Antibody mutations against a bacterial KTSC domain-containing protein

The antibody Fv covers a patch of strands and loops on a bacterial KTSC domain-containing protein, where aromatic and other nonpolar side chains lie beside several arginines and an aspartate. All structures and binding outcomes here are computed predictions, not measurements.

Target: MKRRPVSSSSLASVGYDEPTSTLEIEFTSGSVYQYFDVPAEVYSDLMSASCLGRFFSRRVRGRYRYLPL

Starting antibody: VH: EVQLLESGGGVVQPGGSLRLSCAASGFTFRNYNMNWVRQAPGRGLEWVSAIIALSDITYYADSVKGRFTISRDNSKNTLYLQMNSLRAEDTAVYYCAKPGDFPGLYPGDHYLGYWGQGTLVTVSS VL: DIVMTQSPLSLPVTPGEPASISCRSSQSVQTKNGINFFDWYLQKPGQSPQLLIYLASKRYSGVPDRFSGSGSGTDFTLKISRVEAEDVGVYYCMQSRRYTYTFGQGTRLEIK

A model of the two together, with the target as the first chain:
Amino acid sequence: MKRRPVSSSSLASVGYDEPTSTLEIEFTSGSVYQYFDVPAEVYSDLMSASCLGRFFSRRVRGRYRYLPL
Amino acid sequence: EVQLLESGGGVVQPGGSLRLSCAASGFTFRNYNMNWVRQAPGRGLEWVSAIIALSDITYYADSVKGRFTISRDNSKNTLYLQMNSLRAEDTAVYYCAKPGDFPGLYPGDHYLGYWGQGTLVTVSS
Amino acid sequence: DIVMTQSPLSLPVTPGEPASISCRSSQSVQTKNGINFFDWYLQKPGQSPQLLIYLASKRYSGVPDRFSGSGSGTDFTLKISRVEAEDVGVYYCMQSRRYTYTFGQGTRLEIK
Repeated sequence: MKRRPVSSSSLASVGYDEPTSTLEIEFTSGSVYQYFDVPAEVYSDLMSASCLGRFFSRRVRGRYRYLPL
Repeated sequence: EVQLLESGGGVVQPGGSLRLSCAASGFTFRNYNMNWVRQAPGRGLEWVSAIIALSDITYYADSVKGRFTISRDNSKNTLYLQMNSLRAEDTAVYYCAKPGDFPGLYPGDHYLGYWGQGTLVTVSS
Repeated sequence: DIVMTQSPLSLPVTPGEPASISCRSSQSVQTKNGINFFDWYLQKPGQSPQLLIYLASKRYSGVPDRFSGSGSGTDFTLKISRVEAEDVGVYYCMQSRRYTYTFGQGTRLEIK
């Protein structure tokens, strides 16, 4: 999945595939995860957030099924 | 070695309360979602509750929502289930369960790779 | 809730013969990109449940290769290529696609 680099202390890049509703996150640790059934509006809100790491922790972590790559 | 040890089961009257504990060791407890699963005598498995790591998020089966509260103490590596307004149908062995790891030692999210021995709760008048 | 329905509920098997257990879900447990959040568990007599298969087809650590899982969406199958005496117990399917997680009613495998 194509990802866009982001400015964050915990996230390195973020991608989204709307046909599959799949959010893909590369963390600054080097880990890459896919999150499933993520609405497009959640992705849009993440990319517009003032602090992407905080948004991830509050709105994504623990709310969607995920797998590491 | 991952170990999960449930305690706090016993006999209680309907309407009573009981607090179950699960002592965890052999893994970084704070990083894992934790689950309670129960099994009534002679019956199948029923998922009861989960608490999501590093968050305030909890989930409950409809049969226990409003009566049971899952919680954890990461400093003691202990998972809890506070059970209030107990009913006869809550009689079961209660298991503590931990997700397994994905390959490469990533914390798993959902599948229950490790189970404790269970603690029996009997609700009878 | 997603209802999980197993068949058969009772499965007598001759040692060395294959066995097959089916599980059907009332809603798809598959993501749009094809991931099935579906597991199989075994509870041997007098023991706690143990994980056999996760993500529909992946064997958990220490599970013998005579166990295999298949299926997608709403229909799933657990197969044992050659049943051994140690395989006796109750087999449960479970979906982990959505909270509330739900188990099937169980399939009791017995040696006849």

Numbering is sequential along each chain. Antibody residues are marked VH or VL, and all others belong to the target. Each trial is compared with the baseline, the best design so far.

Is VH Tyr59Glu likely to strengthen binding?

Result: No, it is predicted to be neutral and is not kept. The CDR-H2 tyrosine hydrogen bonds to the backbone of Gly62, whereas glutamate finds no lasting partner. That bond appears dispensable.

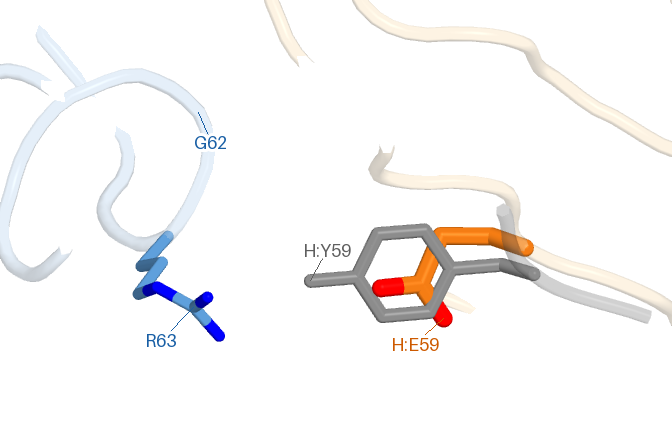
VH Tyr59Glu, with the old side chain gray, the new one orange, and target Gly62 and Arg63 blue. The close-ups each come from a single predicted structure, whose polar contacts are dashed; the discussion ignores those that don't recur across predictions.

Does the antibody bind better with VL Tyr99Trp?

Result: No, predicted binding is about the same, so tyrosine stays. Either ring in CDR-L3 rests against Arg65, as aromatic faces often do with arginine. The larger ring brings no clear benefit, even with a new backbone hydrogen bond from VL Ser96 to Arg65.

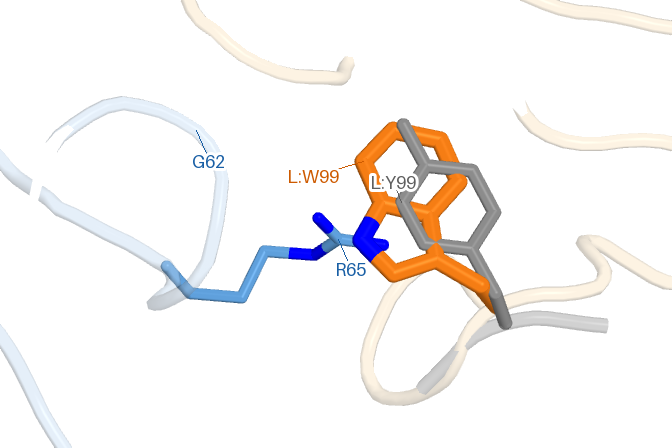
VL Tyr99Trp beside target Gly62 and Arg65.

Is VL Arg98Glu a gain-of-affinity mutation?

Result: No, computed affinity is essentially unchanged, and the baseline stands. This CDR-L3 arginine only grazes Asp37, and glutamate makes no steady contact, although VL Ser96 again gains its bond to Arg65. Such slight involvement may explain why reversing the charge matters little.

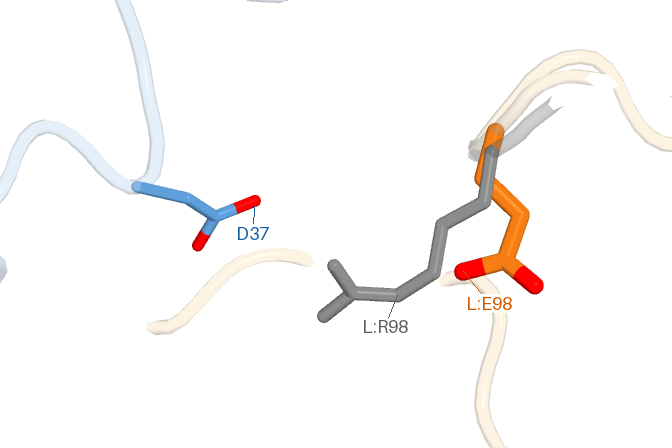
VL Arg98Glu beside target Asp37.

Is VH Phe102Pro bad news for binding?

Result: No, the prediction is neither good nor bad, and phenylalanine stays. Its ring in CDR-H3 lies against Leu67 and Pro68, while proline retains only Pro68. VH Tyr106 meanwhile settles against Tyr33, perhaps offsetting the loss.

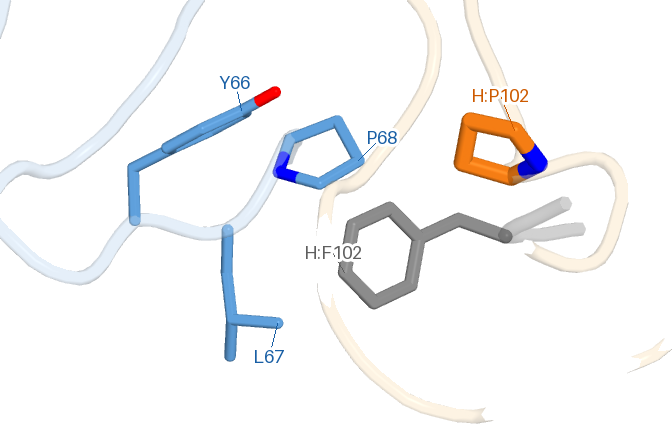
VH Phe102Pro beside target Tyr66, Leu67 and Pro68.

Does VH Tyr106Arg strengthen, weaken or preserve binding?

Result: It strengthens it, by this prediction, and joins the baseline. The CDR-H3 tyrosine merely brushes Ser31, Tyr33 and Pro68, whereas arginine packs against Pro68. No salt bridge appears, so the benefit may come from a long, flexible side chain fitting where a rigid ring sits loosely.

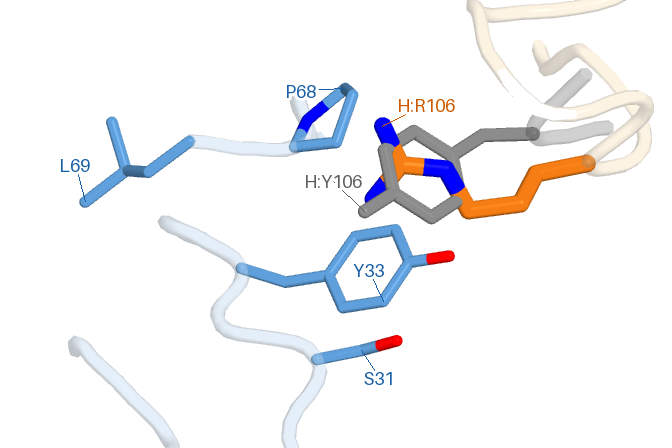
VH Tyr106Arg beside target Ser31, Tyr33, Pro68 and Leu69.

How would you describe the impact of VH Leu54Asp on binding?

Result: Negligible, as modelled, so leucine remains. Its packing against Arg61 gives way to backbone hydrogen bonds to that residue from VH Asp54 and its CDR-H2 neighbor VH Ala53. The exchange seems even, and the added charge forms no salt bridge.

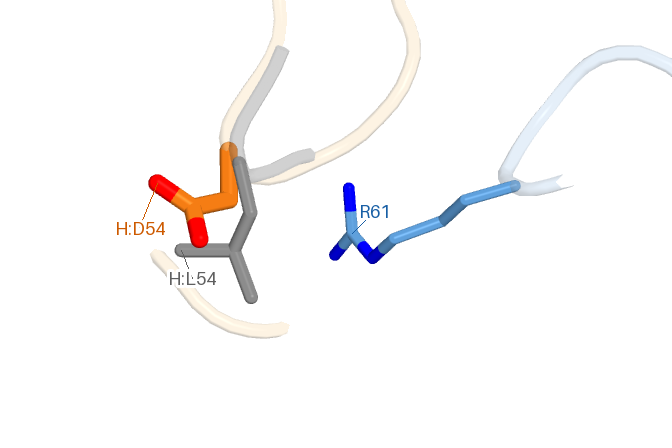
VH Leu54Asp beside target Arg61.

Is VL Asn33Ala likely to strengthen binding?

Result: Yes, a gain is predicted, and the mutation is carried forward. In CDR-L1, asparagine touches Thr20 and Phe36, while alanine keeps only Phe36. VL Thr31 now meets Asp37 and VL Lys32 makes a backbone hydrogen bond to it, though VL Phe37 loses contact with Leu67. A small nonpolar group may suit the Phe36 ring and let the loop settle toward Asp37.

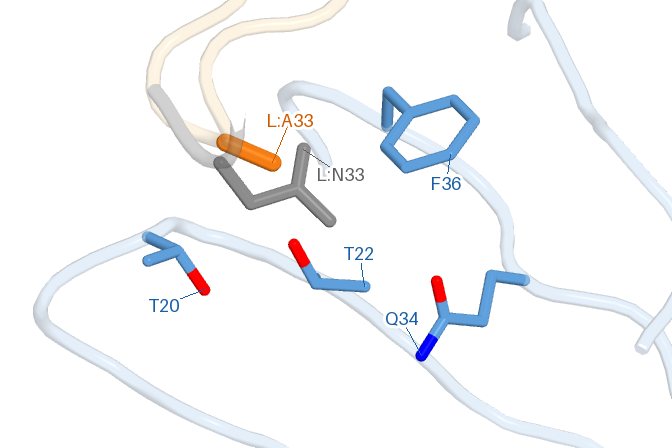
VL Asn33Ala beside target Thr20, Thr22, Gln34 and Phe36.

Does the antibody bind better with VL Phe37Trp?

Result: No, predicted binding is worse, and the baseline holds. This CDR-L1 phenylalanine sits against Phe36 and Arg65. Tryptophan keeps both and reaches Leu67, and VH Gly108 gains a backbone hydrogen bond to Tyr66, but the bond between VL Lys32 and Asp37 disappears. The bulkier ring may displace the loop at a cost the added contacts cannot repay.

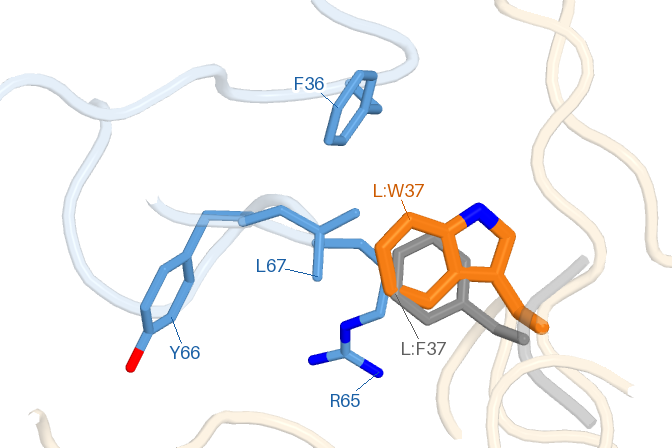
VL Phe37Trp beside target Phe36, Arg65, Tyr66 and Leu67.

Is VH Arg106Lys a gain-of-affinity mutation?

Result: No, expected affinity is about the same, so arginine stays. Both residues lie against Pro68, suggesting that a long, flexible, positive side chain serves here without needing arginine's particular head group.

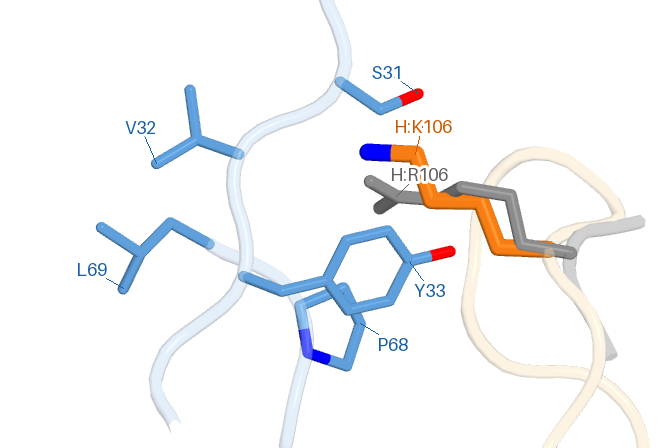
VH Arg106Lys beside target Ser31, Val32, Tyr33, Pro68 and Leu69.

May I ask whether VH Gly108Gln is bad news for binding?

Result: No, it is computed to be neutral and is set aside. The CDR-H3 glycine skims Tyr66, and glutamine only skims Tyr66 and Pro68. VL Phe37 regains Leu67, while Tyr66 loses its packing with VH Phe102 and its backbone hydrogen bond with VH Asp109. These shifts may roughly cancel.

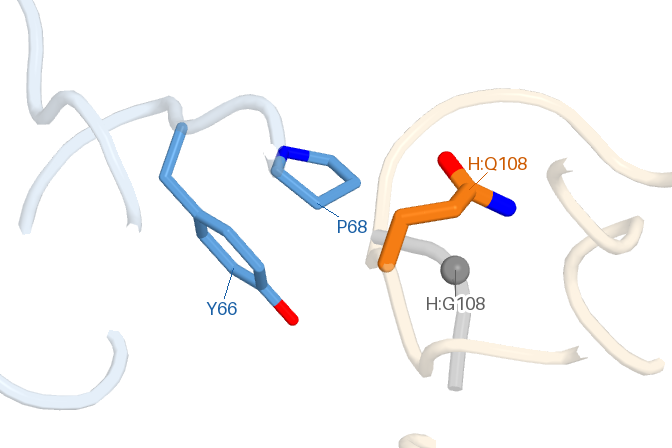
VH Gly108Gln beside target Tyr66 and Pro68.

By your best estimate, does VH Leu54Glu strengthen, weaken or preserve binding?

Result: It preserves it, as predicted, leaving the baseline unchanged. Glutamate leans on Arg61 as leucine does. Despite its longer reach than aspartate, it too forms no salt bridge.

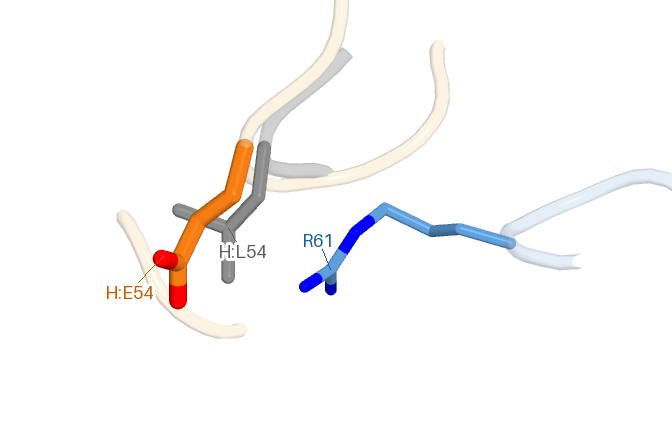
VH Leu54Glu beside target Arg61.

What is the impact of VH Pro99Gly on binding?

Result: Negligible in the prediction, and proline stays. Neither residue at this CDR-H3 position steadily touches the target. With the more flexible glycine, VH Phe102 loses its packing against Tyr66 and VH Asp109 its bond to that backbone, at no evident cost.

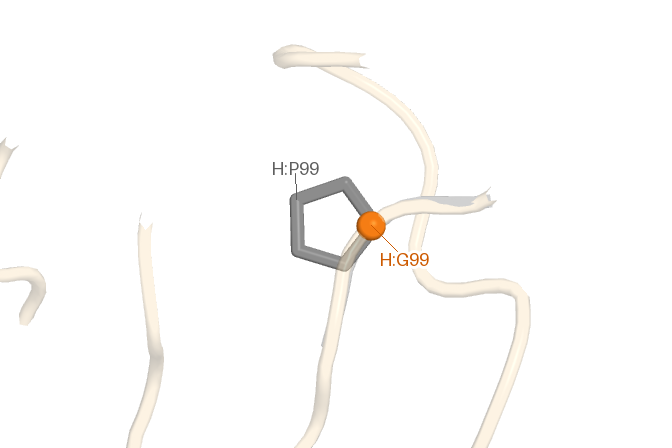
VH Pro99Gly, with no target residue close enough to draw.

Is VL Phe37Tyr likely to strengthen binding?

Result: No, it is predicted to weaken it greatly and is dropped. Tyrosine keeps the Phe36 and Arg65 contacts and adds a hydrogen bond to the Tyr66 backbone, while VH Arg106 gains one to the Leu69 backbone. These contacts do not explain the loss. One possibility is that the hydroxyl is costly to bury here.

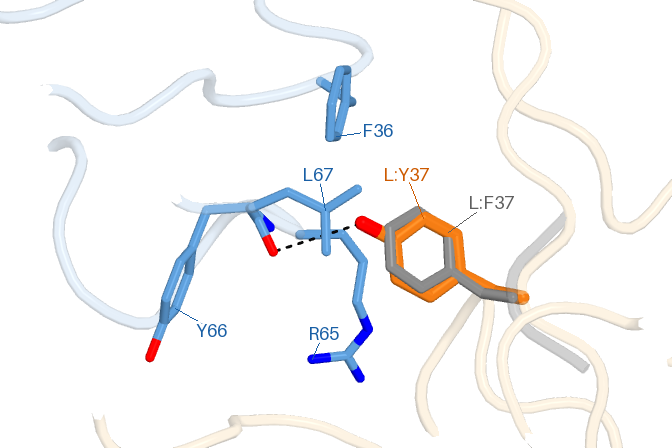
VL Phe37Tyr beside target Phe36, Arg65, Tyr66 and Leu67.

Does the antibody bind better with VL Phe37Met?

Result: No, modelled binding is worse, so phenylalanine remains. Methionine still meets Phe36 and Arg65, and VH Asp109 gains packing against Arg65. A flexible chain probably matches these flat groups less well than a ring does. Since tryptophan and tyrosine also fare worse, size and polarity seem to matter too.

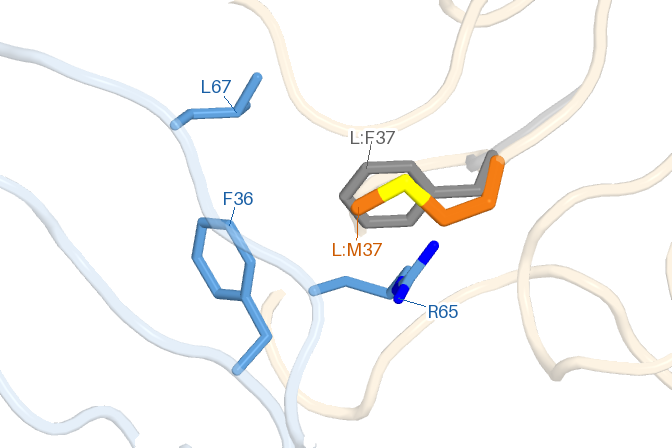
VL Phe37Met beside target Phe36, Arg65 and Leu67.

Is VL Arg97Tyr a gain-of-affinity mutation?

Result: Yes, predicted affinity improves, and tyrosine enters the baseline. In CDR-L3, a salt bridge with Asp37 becomes a hydrogen bond. VH Asp109 and VH His110 gain packing against Arg65, and VH Leu54 gains a backbone hydrogen bond to Arg61. Removing a positive charge near this arginine-rich surface may help both chains seat while keeping a partner for Asp37.

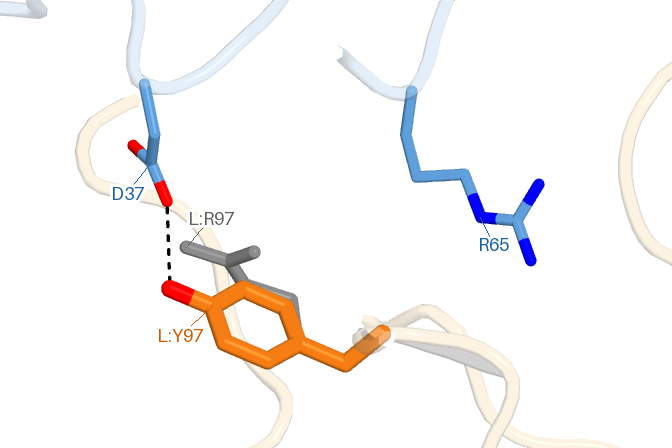
VL Arg97Tyr beside target Asp37 and Arg65.

The best design combines VH Tyr106Arg, VL Asn33Ala and VL Arg97Tyr. It is predicted to bind far better than the start, with a confidently modelled interface.

Final antibody: VH: EVQLLESGGGVVQPGGSLRLSCAASGFTFRNYNMNWVRQAPGRGLEWVSAIIALSDITYYADSVKGRFTISRDNSKNTLYLQMNSLRAEDTAVYYCAKPGDFPGLRPGDHYLGYWGQGTLVTVSS VL: DIVMTQSPLSLPVTPGEPASISCRSSQSVQTKAGINFFDWYLQKPGQSPQLLIYLASKRYSGVPDRFSGSGSGTDFTLKISRVEAEDVGVYYCMQSYRYTYTFGQGTRLEIK

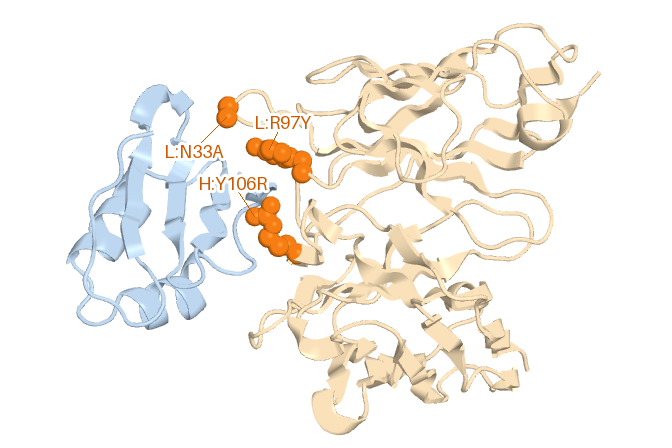
The final complex, with the target pale blue, the antibody pale orange and the mutated side chains as orange spheres.

The predictions favor a binder that covers Phe36, Leu67 and Pro68 and surrounds Arg65. VL Ile35, VL Leu55 and VH Phe102 supply nonpolar cover, while Arg65 meets the acidic VH Asp109 and the rings of VL Phe37, VL Tyr99, VL Tyr101 and VH His110. The preferred side chains are phenylalanine at VL 37, a small alanine at VL 33, a hydrogen-bonding tyrosine at VL 97, and arginine or lysine at VH 106.

The predictions argue against tryptophan, methionine and especially tyrosine at VL 37, even where they add contacts. They also give no reason to place an acid at VH 54 simply because Arg61 is nearby.